Designing a small binder for a Bosea Omp19-like domain

Target, an alkaline proteinase inhibitor/outer membrane lipoprotein Omp19 domain-containing protein from unclassified Bosea: MKRSAISLVVLGAACLFQTPSQAQDGSIVGVWRQVRSNAGECRTCQIEIAKGDASLDVRANNGWSGSVRAEPADDLTTAAGGGRWRPGGTSPHSGKFFRLRLVSQDSRLYLLMSGTGFQVEAVFERAPPKSI

Starting binder, 87 residues: QEPNVLVFFTVNEDTGEVEVNVFKPSEKAAKIVIENEDGSYELSPEYRKKVFEFAKKRGRKVESALLLTKDDDGNPRIIAIDDPEDQ

Here is the predicted structure of the unmutated complex.
């Protein structure tokens, strides 16, 4: 097929087709490193999001966990659910339940955590793939 | 030019069901949210009207909202928006 005829007309349409470029294997599943937070800078803070049966499990290495259901919204992946800070700690949040709202866009994960007397805003980047 | 992204979650008070809604305004963040003296943020009057009328037409309450934006250095930023219905 001598199809050099797709020159200028395809310029916009073909180049803008990017739907398959999104991560299809659970677009927010994986390990995410905190890059920004209203609760203070923490370069070692991470969350791991993993598939469960009917939802996604969220585990943070700073002492909280939760469960969310993800859905697409426009060109974003969003997730809504809740979680809890690990009981038995000394922090003011220990044992407290919270609402969790996540938005994934452009390899960023945005987090809003809302509990009684506290609210956390954070931005995460996807952690690099592990070396093989 | 990438727009700001205003995400708000609405709830059906009868069922507890949460729905997500996305606006992509082309305006600067300062036209979408207002910073209060205590450092919190609220929707501008224009965007409060848009968001709350949208939710009202669907028989839902606004639960939470956030703005995905960039700071002056171009780094990604999230702004939690105080929900006026918590008044």
């Amino acid at each position: 097929m001598k199809r050099s005829a797709i020159s200028l007309v395809v310029l916009g349409a073909a180049c803008l087709f990017q739907t398959p470029s999104q991560a299809q294997d659970g677009s927010i599943v994986g390990v995410w490193r905190q890059v920004r937070s209203n609760a203070g800078e923490c370069r070692t803070c991470q969350i791991e999001i993993a598939k469960g049966d009917a939802s996604l499990d969220v585990r943070a290495n700073n002492g909280w966990s939760g469960s969310v259901r993800a859905e697409p919204a426009d060109d974003l992946t969003t997730a809504a659910g809740g979680g809890r800070w690990r009981p038995g700690g000394t922090s003011p949040h220990s044992g407290k339940f919270f609402r969790l709202r996540l938005v994934s866009q452009d390899s960023r994960l945005y987090l809003l955590m809302s509990g009684t007397g506290f609210q956390v805003e954070a931005v995460f980047e996807r952690a690099p793939p592990k070396s093989i | 030019q990438e727009p700001n992204v205003l995400v708000f979650f609405t709830v059906n008070e009868d069922t507890g069901e949460v729905e997500v809604n996305v606006f992509k305004p082309s305006e600067k963040a300062a036209k979408i949210v207002i910073e209060n003296e205590d450092g919190s943020y609220e929707l501008s009057p224009e965007y409060r009207k848009k968001v709350f009328e949208f939710a009202k037409k669907r028989g839902r309450k606004v639960e939470s909202a956030l703005l995905l934006t960039k700071d002056d250095d171009g780094n990604p930023r999230i702004i939690a928006i105080d929900d006026p219905e918590d008044q």

The site lies mostly on the target's strands. It combines Leu76, Val103, Tyr110, Leu112 and Val123 with basic Arg36, Arg99 and Arg101, while an adjoining loop carries acidic Asp74 and Asp75. All structures and binding effects here are computed, and none is measured. Every change is made in the binder, and each mutant is built from and compared with the best design so far, initially the starting sequence.

1. What does lysine in place of Leu68, on strand 5, do? Prediction: Predicted affinity falls sharply. Leucine rests against target Val103 and Tyr110. Lysine keeps Tyr110 and hydrogen-bonds to target Gln105 but leaves Val103, suggesting that a charged side chain is a poor substitute on this hydrophobic patch.

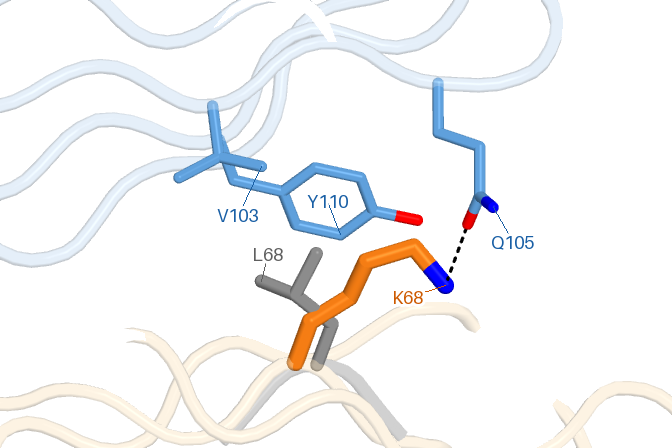
Lysine in place of Leu68 beside target Val103, Gln105 and Tyr110, with the old side chain gray, the new one orange and target residues blue. These views use one predicted model apiece and draw its polar contacts as dashes; only those that persist from model to model count as bonds in the text.

2. What about arginine in place of Val5, on strand 1? Prediction: The change is predicted to impair binding. Valine only grazes target Leu76 and Gln105, whereas arginine forms salt bridges with target Asp74 and Asp75. However, binder Lys24 loses its bridge to Asp75, possibly through competition, and binder Asp71 and Pro76 lose their polar links to target Arg36.

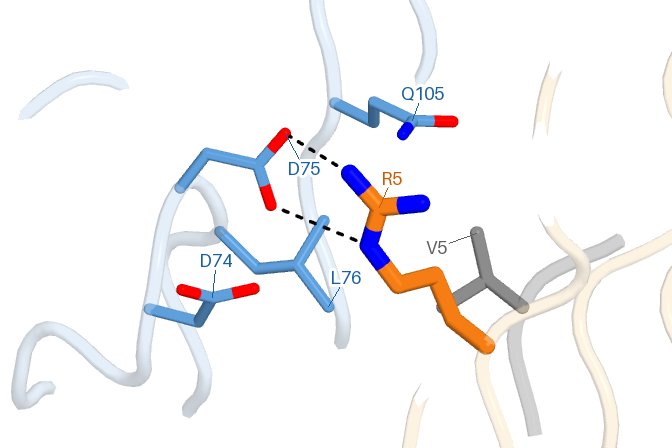
Arginine in place of Val5, with target Asp74, Asp75, Leu76 and Gln105.

3. How does the binder fare with histidine in place of Val20, on strand 2, and aspartate in place of loop residue Lys24? Prediction: Predicted affinity decreases. Histidine keeps valine's contacts with target Glu71, Ala73 and Thr78 and adds hydrogen bonds, but aspartate gives up lysine's salt bridges to target Asp74 and Asp75. Facing an acidic loop with another acid is a plausible cause, though neither change is tested alone.

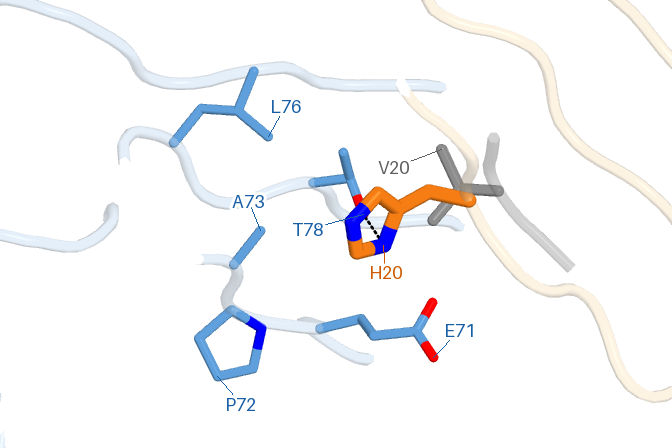
Histidine in place of Val20, with target Glu71, Ala73 and Thr78.

4. What comes of leucine in place of Arg77, on strand 6? Prediction: Predicted affinity holds about steady. Arginine lies against target Arg36 despite their like charges. Leucine keeps the contact and removes the apparent repulsion, to no clear benefit.

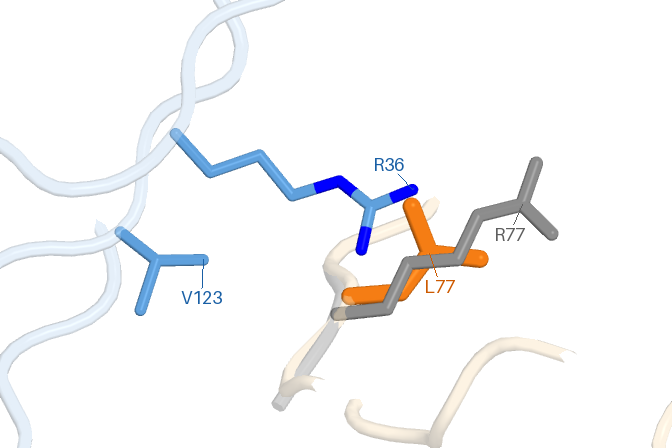
Leucine in place of Arg77, with target Arg36 and Val123.

5. And glutamate in place of Arg77? Prediction: Again, predicted affinity hardly moves. The like-charge pairing becomes a salt bridge with target Arg36, while binder Ala80 loses a backbone hydrogen bond to target Glu121. These effects may cancel, or charge here may matter little. Arg77 stays.

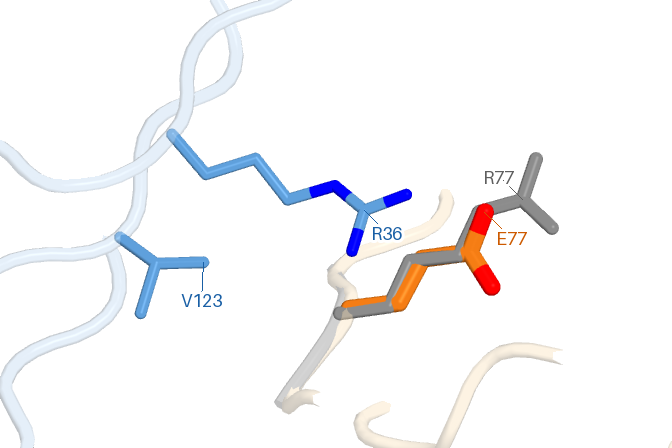
Glutamate in place of Arg77, with target Arg36 and Val123.

6. What happens on strand 5 with methionine in place of Leu66 and glutamine in place of Leu68? Prediction: The pair is predicted to impair binding severely. Methionine extends leucine's contact with target Leu112 to Arg101 and Val103, and glutamine still touches target Val103 and Tyr110. As in mutant 1, a polar residue at 68 may suit this patch poorly, although methionine could share the responsibility.

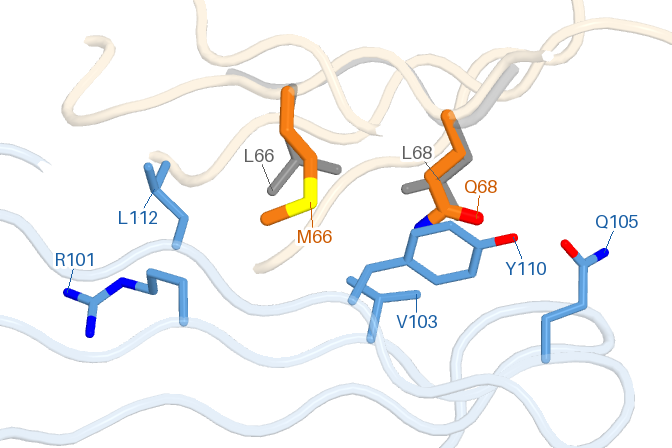
Methionine in place of Leu66 and glutamine in place of Leu68, with target Arg101, Val103, Tyr110 and Leu112.

7. How about glutamate in place of Asp71, on strand 5, with tryptophan in place of Pro76, on strand 6? Prediction: Predicted affinity falls. Glutamate preserves the salt bridge to target Arg36. Tryptophan keeps only target Tyr110, losing proline's contacts with Arg108 and Val123 and its backbone hydrogen bond to Arg36. The large ring may not fit, but its effect is not isolated.

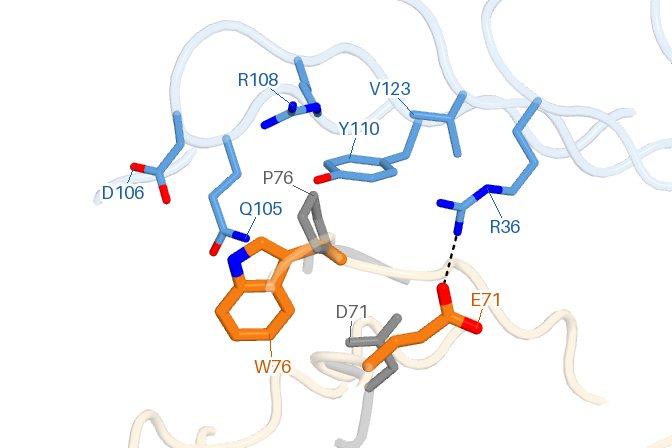
Glutamate in place of Asp71 and tryptophan in place of Pro76, with target Arg36, Arg108, Tyr110 and Val123.

8. What does alanine in place of Ile78, on strand 6, do? Prediction: Predicted affinity increases. Isoleucine presses against target Tyr110, Glu121, Ala122 and Val123, which alanine merely brushes, and binder Val18 now reaches target Arg101. Reduced contact at 78 does not itself explain a gain; perhaps the smaller residue lets the strands settle together more easily. Ala78 is carried forward.

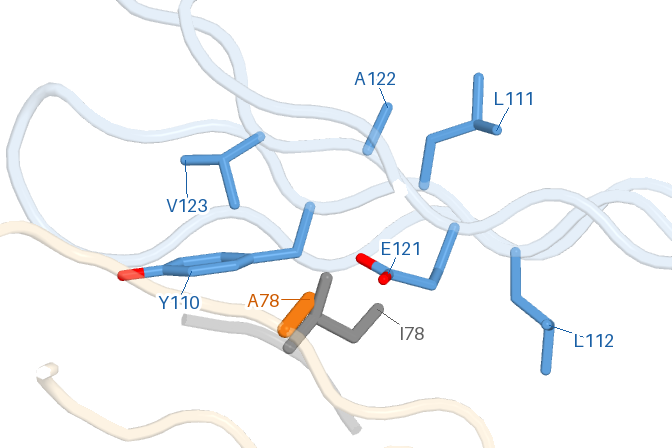
Alanine in place of Ile78, with target Tyr110, Glu121, Ala122 and Val123.

9. What follows from isoleucine in place of Val18, on strand 2, and arginine in place of Lys24? Prediction: Predicted affinity is essentially unchanged. Isoleucine makes lighter contact with target Arg101 than valine does, and arginine retains both salt bridges to target Asp74 and Asp75. Either basic residue seems to suit that loop. Neither change is kept.

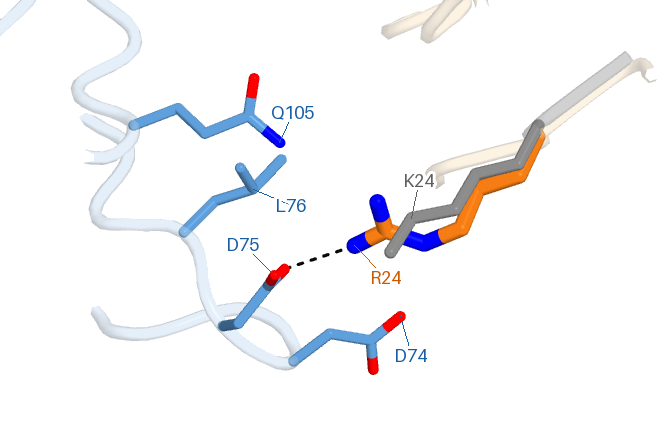
Arginine in place of Lys24, with target Asp74 and Asp75.

10. With Ala78 present, what does leucine in place of Arg77 do? Prediction: Predicted affinity decreases. Leucine again touches target Arg36 without the like-charge pairing, but binder Pro76 loses target Tyr110. The contrast with mutant 4 suggests that this change depends on its neighbor, though the contacts do not settle why.

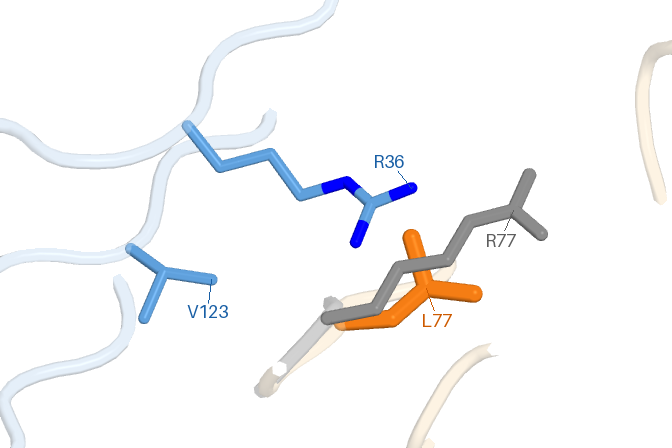
Leucine in place of Arg77, with target Arg36 and Val123.

11. What is the effect of asparagine in place of Glu63, on strand 5? Prediction: It is predicted to impair binding. Glutamate forms salt bridges with both target Arg99 and Arg101. Neutral asparagine still touches the first and hydrogen-bonds to the second, which apparently cannot replace the charge attraction.

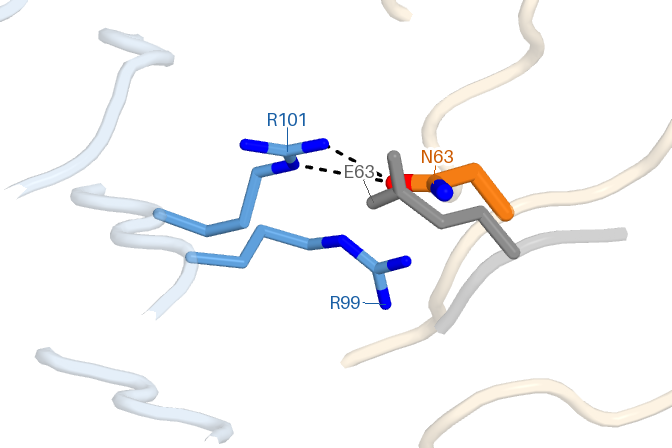
Asparagine in place of Glu63, with target Arg99 and Arg101.

12. And serine in place of Glu63? Prediction: Here too, predicted affinity falls. Both salt bridges vanish, leaving a backbone hydrogen bond to target Arg99. Two neutral replacements now point to a need for negative charge beside these arginines, so Glu63 stays.

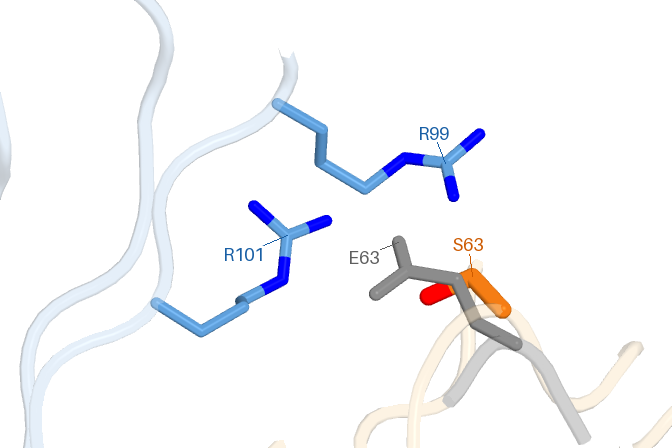
Serine in place of Glu63, with target Arg99 and Arg101.

13. How does tryptophan in place of Phe9, on strand 1, fare? Prediction: Predicted affinity rises. Phenylalanine lies against target Arg101, and tryptophan spans both Arg101 and Val103. Aromatic rings pair well with arginine, and the broader ring probably helps by also covering hydrophobic surface. Trp9 joins Ala78 in the best design so far.

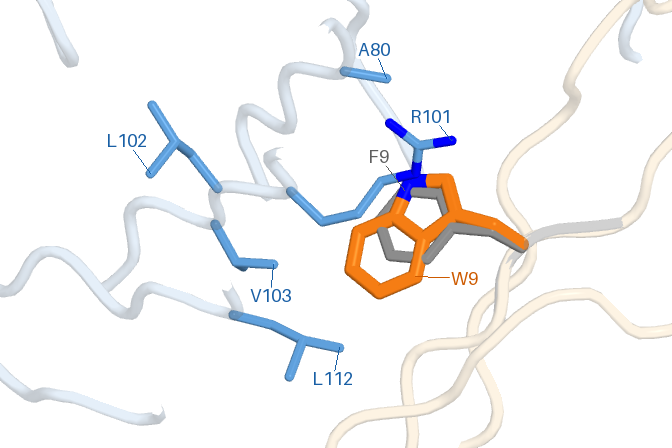
Tryptophan in place of Phe9 near target Arg101 and Val103, with the old binder laid onto the new pose.

14. What about isoleucine in place of Val22, on strand 2? Prediction: Predicted affinity stays about level. Both residues meet target Ala73, Asp74 and Leu76, so the extra carbon appears to find nothing new. Val22 remains.

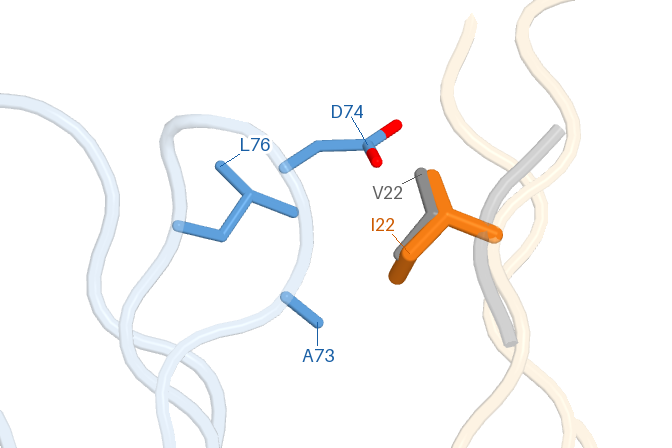
Isoleucine in place of Val22, with target Ala73, Asp74 and Leu76.

15. What does proline in place of Lys28, in a loop, do? Prediction: No clear effect on binding is predicted. Neither residue makes lasting contact with the target, which fits a position outside the interface. Lys28 remains.

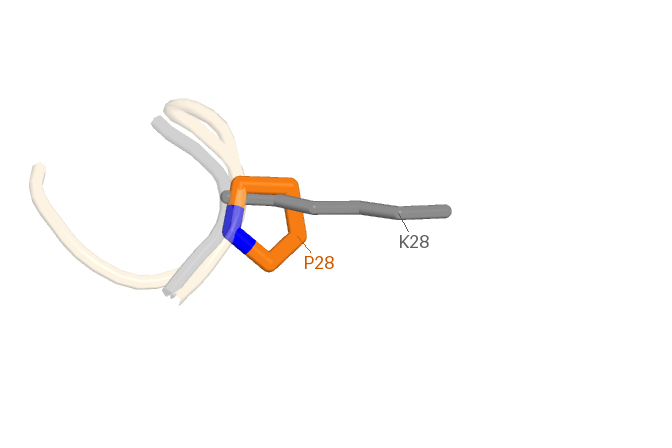
Proline in place of Lys28, with no target residue near enough to draw.

16. What happens on strand 6 with alanine in place of Pro76 and glycine in place of Ala80? Prediction: Together they are predicted to improve binding. Alanine keeps proline's backbone hydrogen bond to target Arg36 and its contacts with Arg108 and Tyr110. Glycine gives up side-chain contact with target Gln119 and Glu121 but bonds to both through its backbone, where Ala80 bonds only to Glu121. Binder Asp82 also gains a salt bridge to target Arg99. A slimmer strand may fit more closely, though neither change can be credited alone. Both are carried forward.

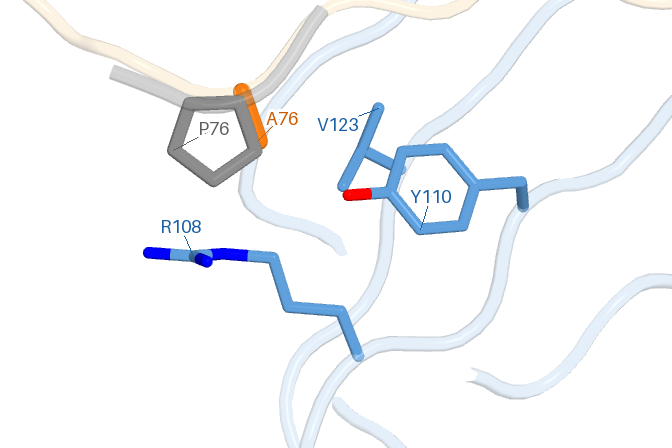
Alanine in place of Pro76, with target Arg108, Tyr110 and Val123.

17. What comes of tryptophan in place of Asn75, on strand 6? Prediction: Predicted affinity decreases steeply. Asparagine only skims target Arg36, whereas tryptophan lies against Arg36 and Val123. New salt bridges appear elsewhere, but binder Leu66 loses target Tyr110 and Leu112. The ring may shift the binder at the expense of its hydrophobic center.

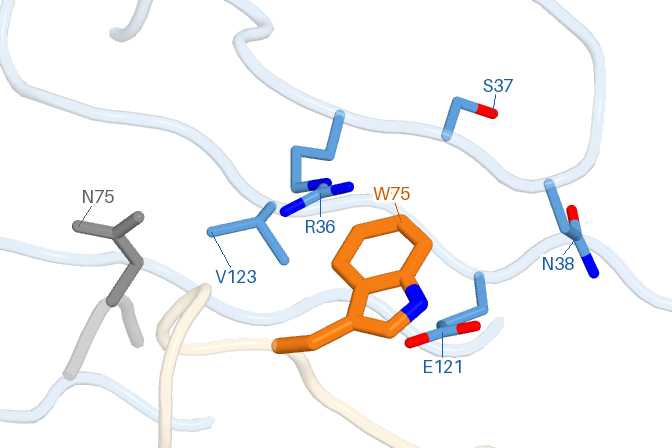
Tryptophan in place of Asn75 near target Arg36 and Val123, with the old binder laid onto the new pose.

18. How does methionine in place of Ile81, on strand 6, fare? Prediction: Predicted affinity is much the same. Both side chains have only glancing contact with target Leu112 and Gln119, suggesting a minor role. Ile81 stays.

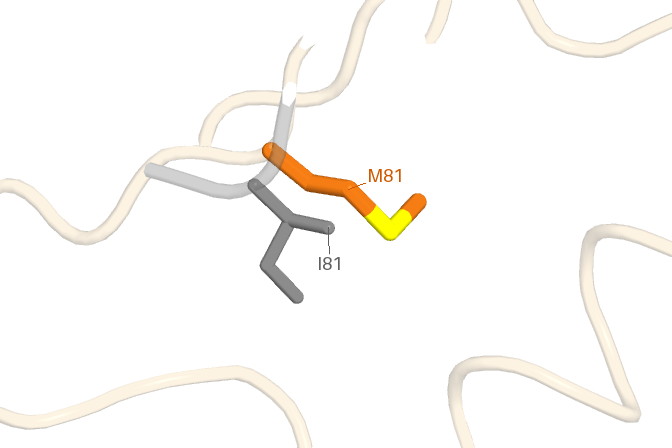
Methionine in place of Ile81, with no target residue near enough to draw.

The best design overall is mutant 16, carrying Trp9, Ala76, Ala78 and Gly80. Its predicted affinity is far above that of the start, and its interface is modelled with confidence.

Final binder: QEPNVLVFWTVNEDTGEVEVNVFKPSEKAAKIVIENEDGSYELSPEYRKKVFEFAKKRGRKVESALLLTKDDDGNARAIGIDDPEDQ

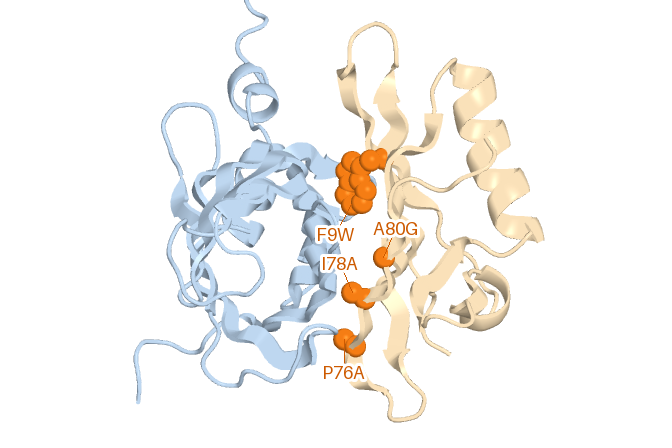
The final complex, with the target pale blue, the binder pale orange and side chains that differ from the start as orange spheres.

What does this target want from a binder? The predictions favor a hydrophobic center, with binder Val7, Leu66 and Leu68 covering target Val103, Tyr110 and Leu112, and a broad aromatic ring at 9 across target Arg101 and Val103. Nearby, binder Val20 and Val22 cover target Ala73, Leu76 and Thr78. Along strand 6, they favor small residues at 76, 78 and 80, with backbone hydrogen bonds to target Arg36, Gln119 and Glu121.

Around this center, the predictions favor an acid at binder position 63 for target Arg99 and Arg101, and a base at 24 for target Asp74 and Asp75. Binder Asp71 and Asp82 add salt bridges to target Arg36 and Arg99, respectively. The predictions argue against lysine at 68, neutral residues at 63, arginine at 5, tryptophan at 75, and leucine at 77 alongside Ala78. Glutamine at 68, aspartate at 24 and tryptophan at 76 are also suspect, although each is tested only with a second change.